Minibinder substitutions against S-adenosylmethionine decarboxylase

The starting design is an 81-residue helical minibinder that lays its third and fourth helices across a beta sheet of S-adenosylmethionine decarboxylase from Pseudomonadota. All structures and binding effects described here are computed, not measured.

Target sequence: MIGRHLILEHWGGNLDPETLAEAMEAAAVAAGATVLSRHFHPFEGGGVTGVLMLAESHVTVHTWPEHGYAALDLFMCGDAPVEAAADHLDAALAPARTSRQIVPRGVPA

Starting design: SEYERLMIQAAEALLNGEDERADRLVEEAFNRAGAEEESELLQGLASGLMELLRAGEQDLAKELFEIFARHLPAWRKRMAQ

The predicted pose of the binder on its target:
Amino acid sequence: MIGRHLILEHWGGNLDPETLAEAMEAAAVAAGATVLSRHFHPFEGGGVTGVLMLAESHVTVHTWPEHGYAALDLFMCGDAPVEAAADHLDAALAPARTSRQIVPRGVPA
Amino acid sequence: SEYERLMIQAAEALLNGEDERADRLVEEAFNRAGAEEESELLQGLASGLMELLRAGEQDLAKELFEIFARHLPAWRKRMAQ
Repeated sequence: MIGRHLILEHWGGNLDPETLAEAMEAAAVAAGATVLSRHFHPFEGGGVTGVLMLAESHVTVHTWPEHGYAALDLFMCGDAPVEAAADHLDAALAPARTSRQIVPRGVPA
Repeated sequence: SEYERLMIQAAEALLNGEDERADRLVEEAFNRAGAEEESELLQGLASGLMELLRAGEQDLAKELFEIFARHLPAWRKRMAQ
């Protein structure tokens, strides 16, 4: 297994672009990742698309404020505690509803 | 992936000062992507960004991301129809 992909959904959570960026960076650090850069673009009409680049992976976010919704994708290498990152995001952004799914990546046949 | 390849080629175009070619390569990735593939497009972008960051080109990484961000709204609107 080369890594894991955690698909995280938030409804009714904090969607402020600066708060999102800070929470994503802190979540990555809490999981032991090294942050290289962050790129966030707020769109006219609302919503944000963002990428947090890590030394060996990345975290992404898309938001739809009209639905109170954020889609986050956490990619982490090896046995990195991706659940700890998701727990941090849940705590920092305080969604009313959340779901998560973990998909292993690079599993040999 | 095909998106990863196109985004890496866009990153290489930026390294060569070929901004218009980089824009066309990103646009091509969006033109190929189906409605359910937004996450795959962003994953491809991350590969291009990584190439630029490993080359020490933080400003070009910002430029590649902005090119991607410029194409995203129109693509999402087309996919919603």

Along binder helix 3, Glu38 and Leu42 meet target His62, Gln43 rests on target Phe75, and Ala46, Leu49, Met50 and Leu53 gather around target Met53. Along helix 4, Phe65 and Glu66 meet target His41, while Ala69, Leu72 and Pro73 touch target Phe43 and Arg76 reaches target Trp64. Each step makes one substitution in the parent, the best design so far, and only an improvement is carried forward.

E66Y puts tyrosine in place of the glutamate that hydrogen-bonds to target His41. Scoring places its predicted binding far below the parent's. The variant has no reliable pose. Losing the bond or adding a bulky ring could be responsible, but the two effects cannot be separated.

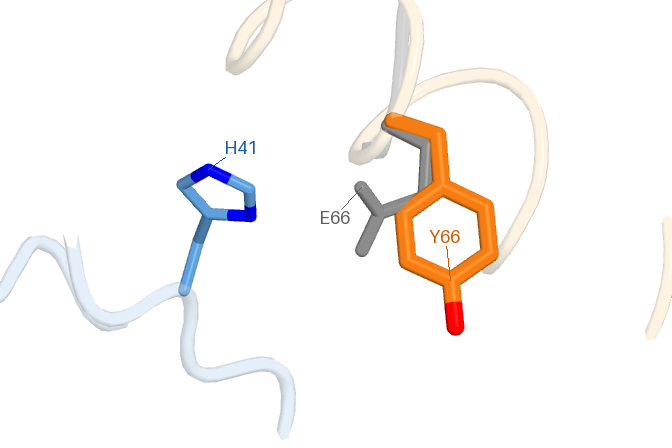
E66Y beside target His41, with the old side chain in gray, the new one in orange and the target in blue. These views use one predicted model apiece and draw its polar contacts as dashes; the text follows the consensus of the predictions, so the two can differ.

A69V enlarges the helix 4 alanine that lies against target His41 and Phe43. The predicted effect on binding is favorable, and this variant becomes the parent. Valine touches the same rings, and its extra methyl groups probably fill the space beside them more completely.

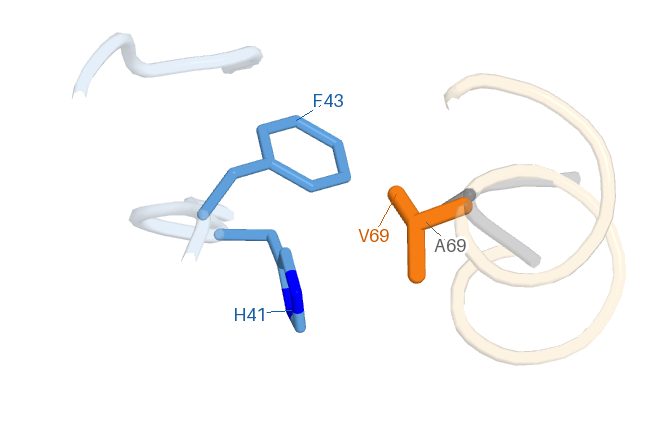
A69V with target His41 and Phe43.

R76A trims an arginine that, in this parent, only grazes target Thr49, Thr63 and Trp64. With it, the binder's hold is expected to stay about the same, so Arg76 remains. Alanine makes no lasting contact, and binder Leu42 leaves target His62. Such light arginine contacts apparently contribute little.

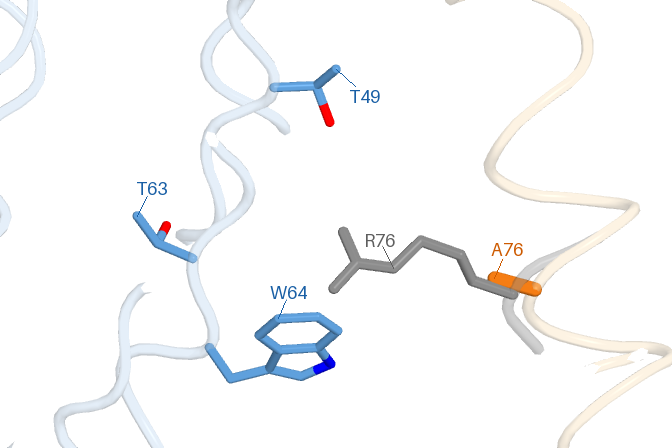
R76A with target Thr49, Thr63 and Trp64.

A46Y places a large ring on helix 3, where alanine sits against target Met53 and His58. The variant is predicted to bind worse. Tyrosine keeps those partners, adds target Ser57 and hydrogen-bonds to the backbone of target Leu54 and Ala55. Other contacts appear elsewhere, but binder Glu38 and Leu42 lose their packing against target His62, and binder Gln43 leaves target Phe75. The ring seems to win its contacts by unseating the rest of the helix.

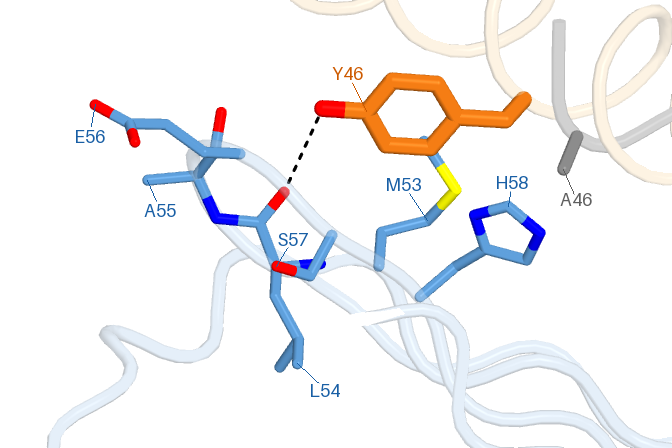
A46Y with the target stretch from Met53 to His58.

V69L lengthens the valine that touches target His41 and Phe43. In the prediction, it makes for a worse binder. Leucine retains only His41. Farther off, binder Leu49 gains target His39, while binder Leu53 loses target Leu36 and Ser37. The site probably has a size limit, which valine meets and leucine exceeds.

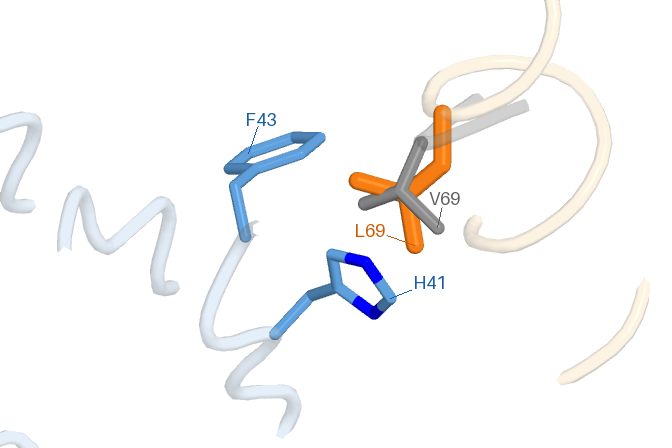
V69L with target His41 and Phe43.

F65L exchanges the helix 4 ring lying along target His39, Phe40 and His41 for a smaller aliphatic side chain. Its computed binding falls far below the parent's. No dependable complex emerges, which suggests that hydrophobicity alone cannot replace a broad, flat ring on this strand.

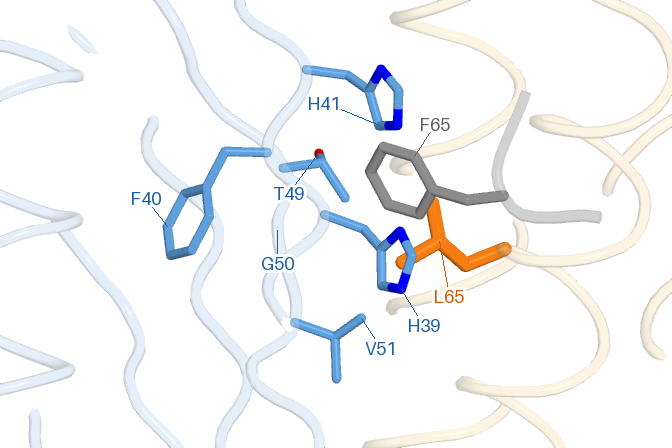
F65L with target His39 to His41 and Thr49 to Val51.

A46E brings a negative charge to the alanine site facing target Met53 and His58. The computed verdict on binding is strongly unfavorable. The binder can no longer be placed with confidence. Burying a carboxylate is likely costly, and together with the tyrosine result this points to a site with little spare room.

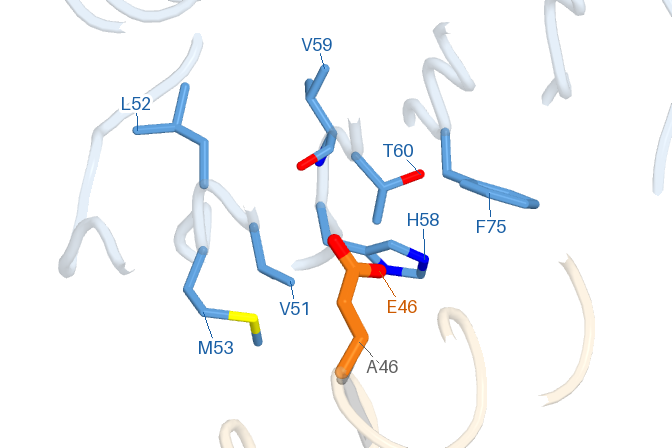
A46E laid onto the parent's pose, with target residues including Met53, His58, Thr60 and Phe75.

L42V shortens the helix 3 leucine that contacts target Thr60 and His62. With valine present, the modelled hold is about unchanged, and the parent keeps leucine. Valine stays on Thr60 but not His62, and binder Leu49 loses target Val51. These contacts appear dispensable here.

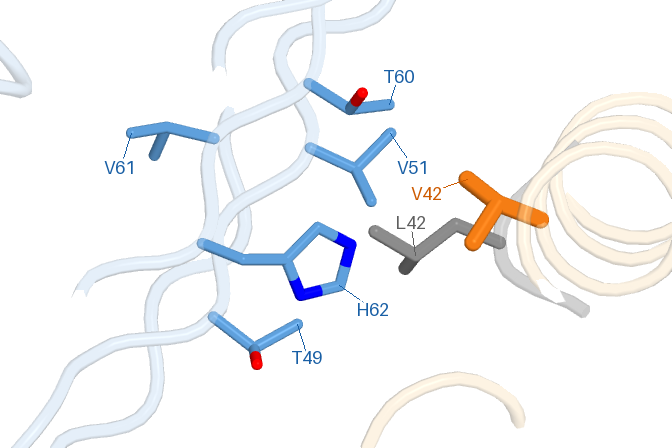
L42V with target Thr49, Val51 and Thr60 to His62.

F65D puts aspartate where phenylalanine covers target His39, Phe40 and His41. This variant is predicted to bind far worse. It yields no trustworthy pose, plausibly because a short, charged group gives up the ring's packing and is hard to strip of water.

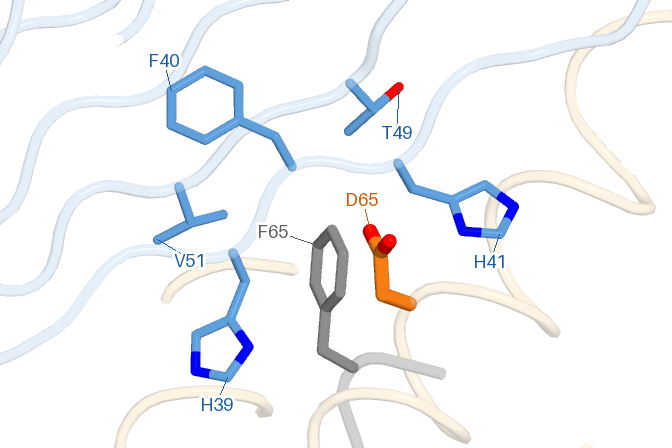
F65D with target His39, Phe40, His41, Thr49 and Val51.

F65N offers the same target stretch, His39 to His41, a neutral amide in place of the ring. It makes for a far worse predicted binder. The placement is again uncertain. Since aliphatic, acidic and neutral polar replacements all fare badly, loss of the ring is the likeliest shared cause.

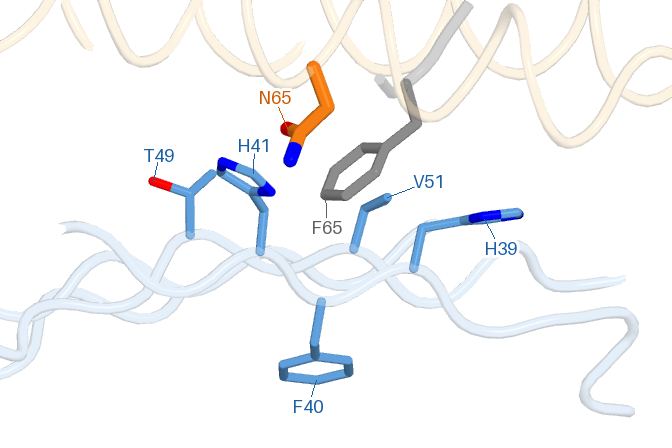
F65N with target His39, Phe40, His41, Thr49 and Val51.

Q43M swaps the helix 3 glutamine resting on target Phe75 for a nonpolar chain of similar length. Scoring puts its predicted binding below the parent's. Methionine keeps Phe75 and also reaches target Arg105, so the contacts do not explain the decline. An amide may simply suit the neighborhood of a charged residue better.

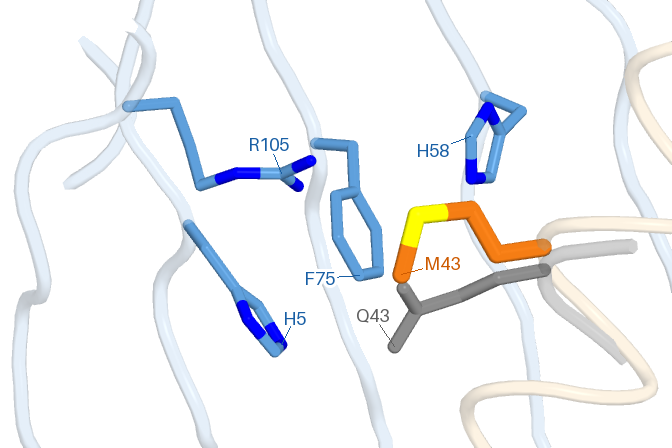
Q43M with target His5, His58, Phe75 and Arg105.

L45F enlarges a helix 3 leucine that just brushes target Val51. Its effect on binding is computed to be strongly unfavorable. Phenylalanine engages Val51 no better. Binder Glu38 loses target His62 entirely and binder Leu53 leaves target Leu36, although binder Gln43 and Arg76 pick up target Arg105 and His62, respectively. The added bulk may act indirectly, by changing how the helix sits.

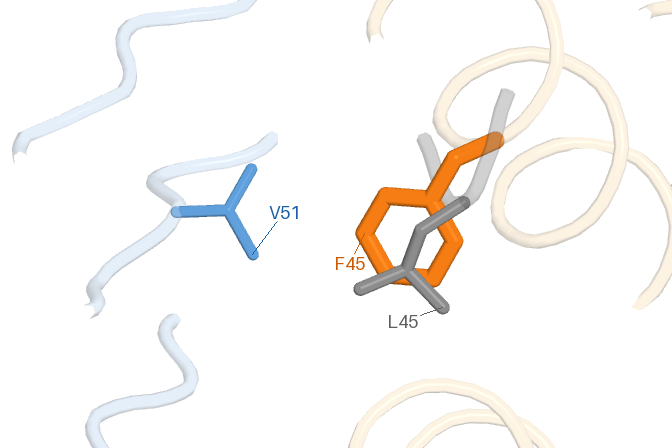
L45F with target Val51.

L49F introduces a ring one turn along, where leucine lies against target Val51 and Met53. With it, the binder's hold is expected to loosen greatly. Phenylalanine keeps Met53 but trades Val51 for target His39, and binder Leu53 loses target Ser37. A rigid ring probably fits this hydrophobic patch less closely than leucine does.

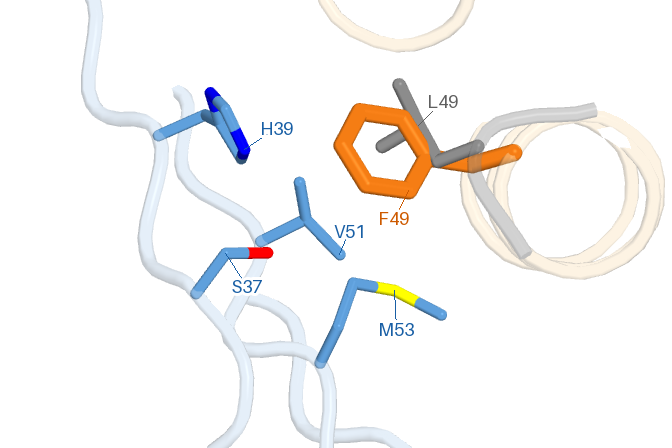
L49F with target Ser37, His39, Val51 and Met53.

F68Y adds a hydroxyl to a helix 4 phenylalanine that has no persistent contact with the target. The variant is predicted to bind better and becomes the parent, now carrying A69V/F68Y. Tyrosine only skims target Thr49, while target His62 loses its hydrogen bond with binder Glu38 and its packing with binder Leu42. These contacts do not account for the gain, though a hydroxyl may suit a partly exposed rim position.

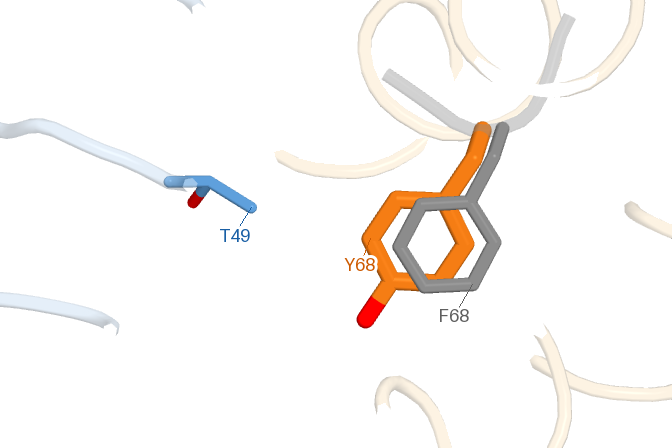
F68Y with target Thr49.

R76Q shortens and neutralizes an arginine that, in the new parent, hydrogen-bonds to the backbone of target Thr63 and leans on target Trp64. Its computed binding ranks below the parent's. Glutamine bonds to target His62 instead, probably lacking the reach for the old partners. Arginine is more engaged here than when alanine replaced it without predicted cost, which may explain the difference.

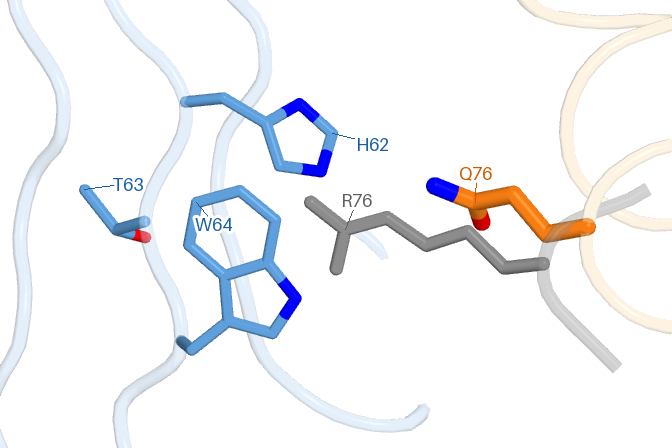
R76Q with target His62, Thr63 and Trp64.

R76Y sets an aromatic ring in place of that arginine at target Thr63 and Trp64. The prediction for binding is unfavorable. Tyrosine turns to target His62, both bonding to it and lying against it. Binder Gln43 gains a bond to target Arg105, but binder Glu38, Ser39 and Leu42 lose contacts with target His62, Asp73 and Thr49, respectively. As with glutamine, His62 seems a poor exchange for arginine's partners.

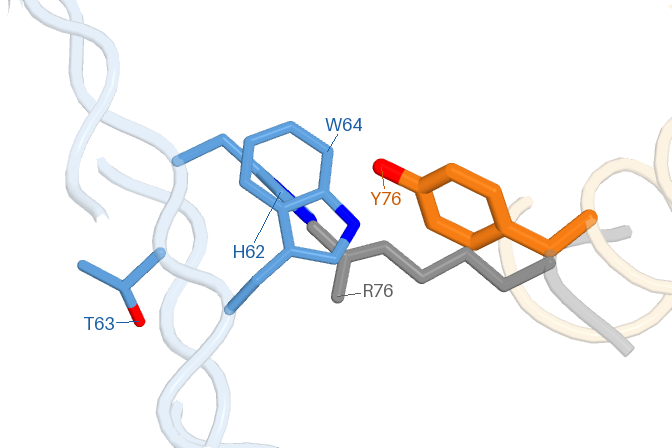
R76Y with target His62, Thr63 and Trp64.

V69D places a carboxylate where valine meets target His41 and Phe43. With aspartate there, the modelled hold weakens sharply. No reliable pose is found. Aspartate is close to valine in size, so the site seems to need nonpolar character as well as the appropriate volume.

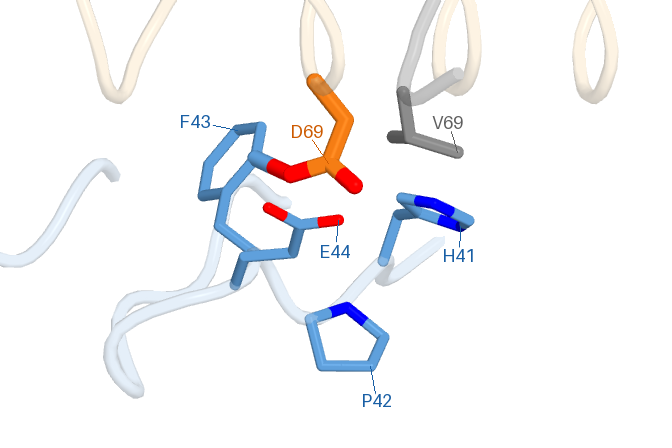
V69D with target His41, Pro42, Phe43 and Glu44.

K62M removes the charge from a helix 4 lysine in glancing contact with target His39. The variant is predicted to bind far worse. Its position on the target is uncertain, and so faint a contact does not explain so large a drop. Lysine may matter through longer-range electrostatics or by supporting the binder's own fold.

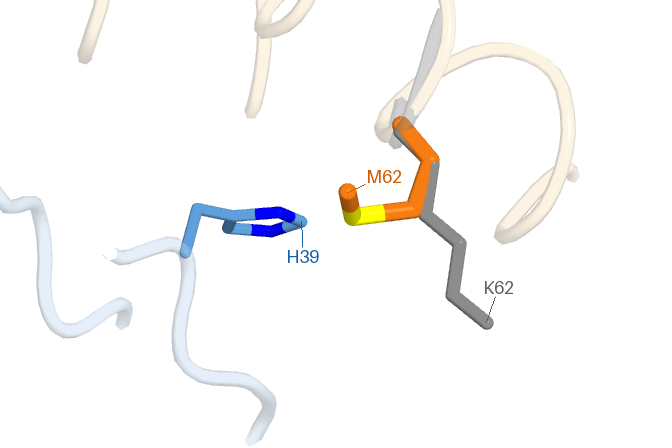
K62M laid onto the parent's pose, with target His39.

The best design of the series is A69V/F68Y, which has a confidently modelled interface and ranks far above the start in predicted binding.

Final design: SEYERLMIQAAEALLNGEDERADRLVEEAFNRAGAEEESELLQGLASGLMELLRAGEQDLAKELFEIYVRHLPAWRKRMAQ

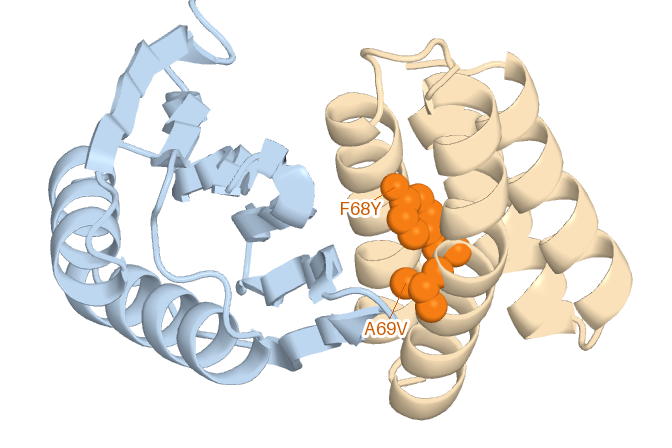
The final complex, with the target in pale blue, the binder in pale orange and the A69V/F68Y side chains as orange spheres.

The predictions favor a binder that covers this sheet with closely sized, mostly nonpolar side chains. On helix 4, they favor phenylalanine at 65 along target His39 to His41, valine at 69 against target His41 and Phe43, and tyrosine at 68 near target Thr49. With Tyr68 present, arginine is preferred to glutamine or tyrosine at 76, where it reaches target Thr63 and Trp64. On helix 3, they favor a small alanine at 46 and leucine at 49 around target Met53, with glutamine at 43 on target Phe75, while position 42 accepts leucine or valine. Binder Met50, Leu53, Leu72 and Pro73 complete the hydrophobic face but are untested.

The predictions argue against acidic residues at binder positions 46, 65 and 69, aromatic rings at 45, 46, 49 and 66, and a longer chain at 69. They also favor keeping Lys62 and Glu66, although neither has a firm target contact in the final complex. New contacts alone are a poor guide on this surface, and a side chain that gains them by displacing its neighbors is best avoided.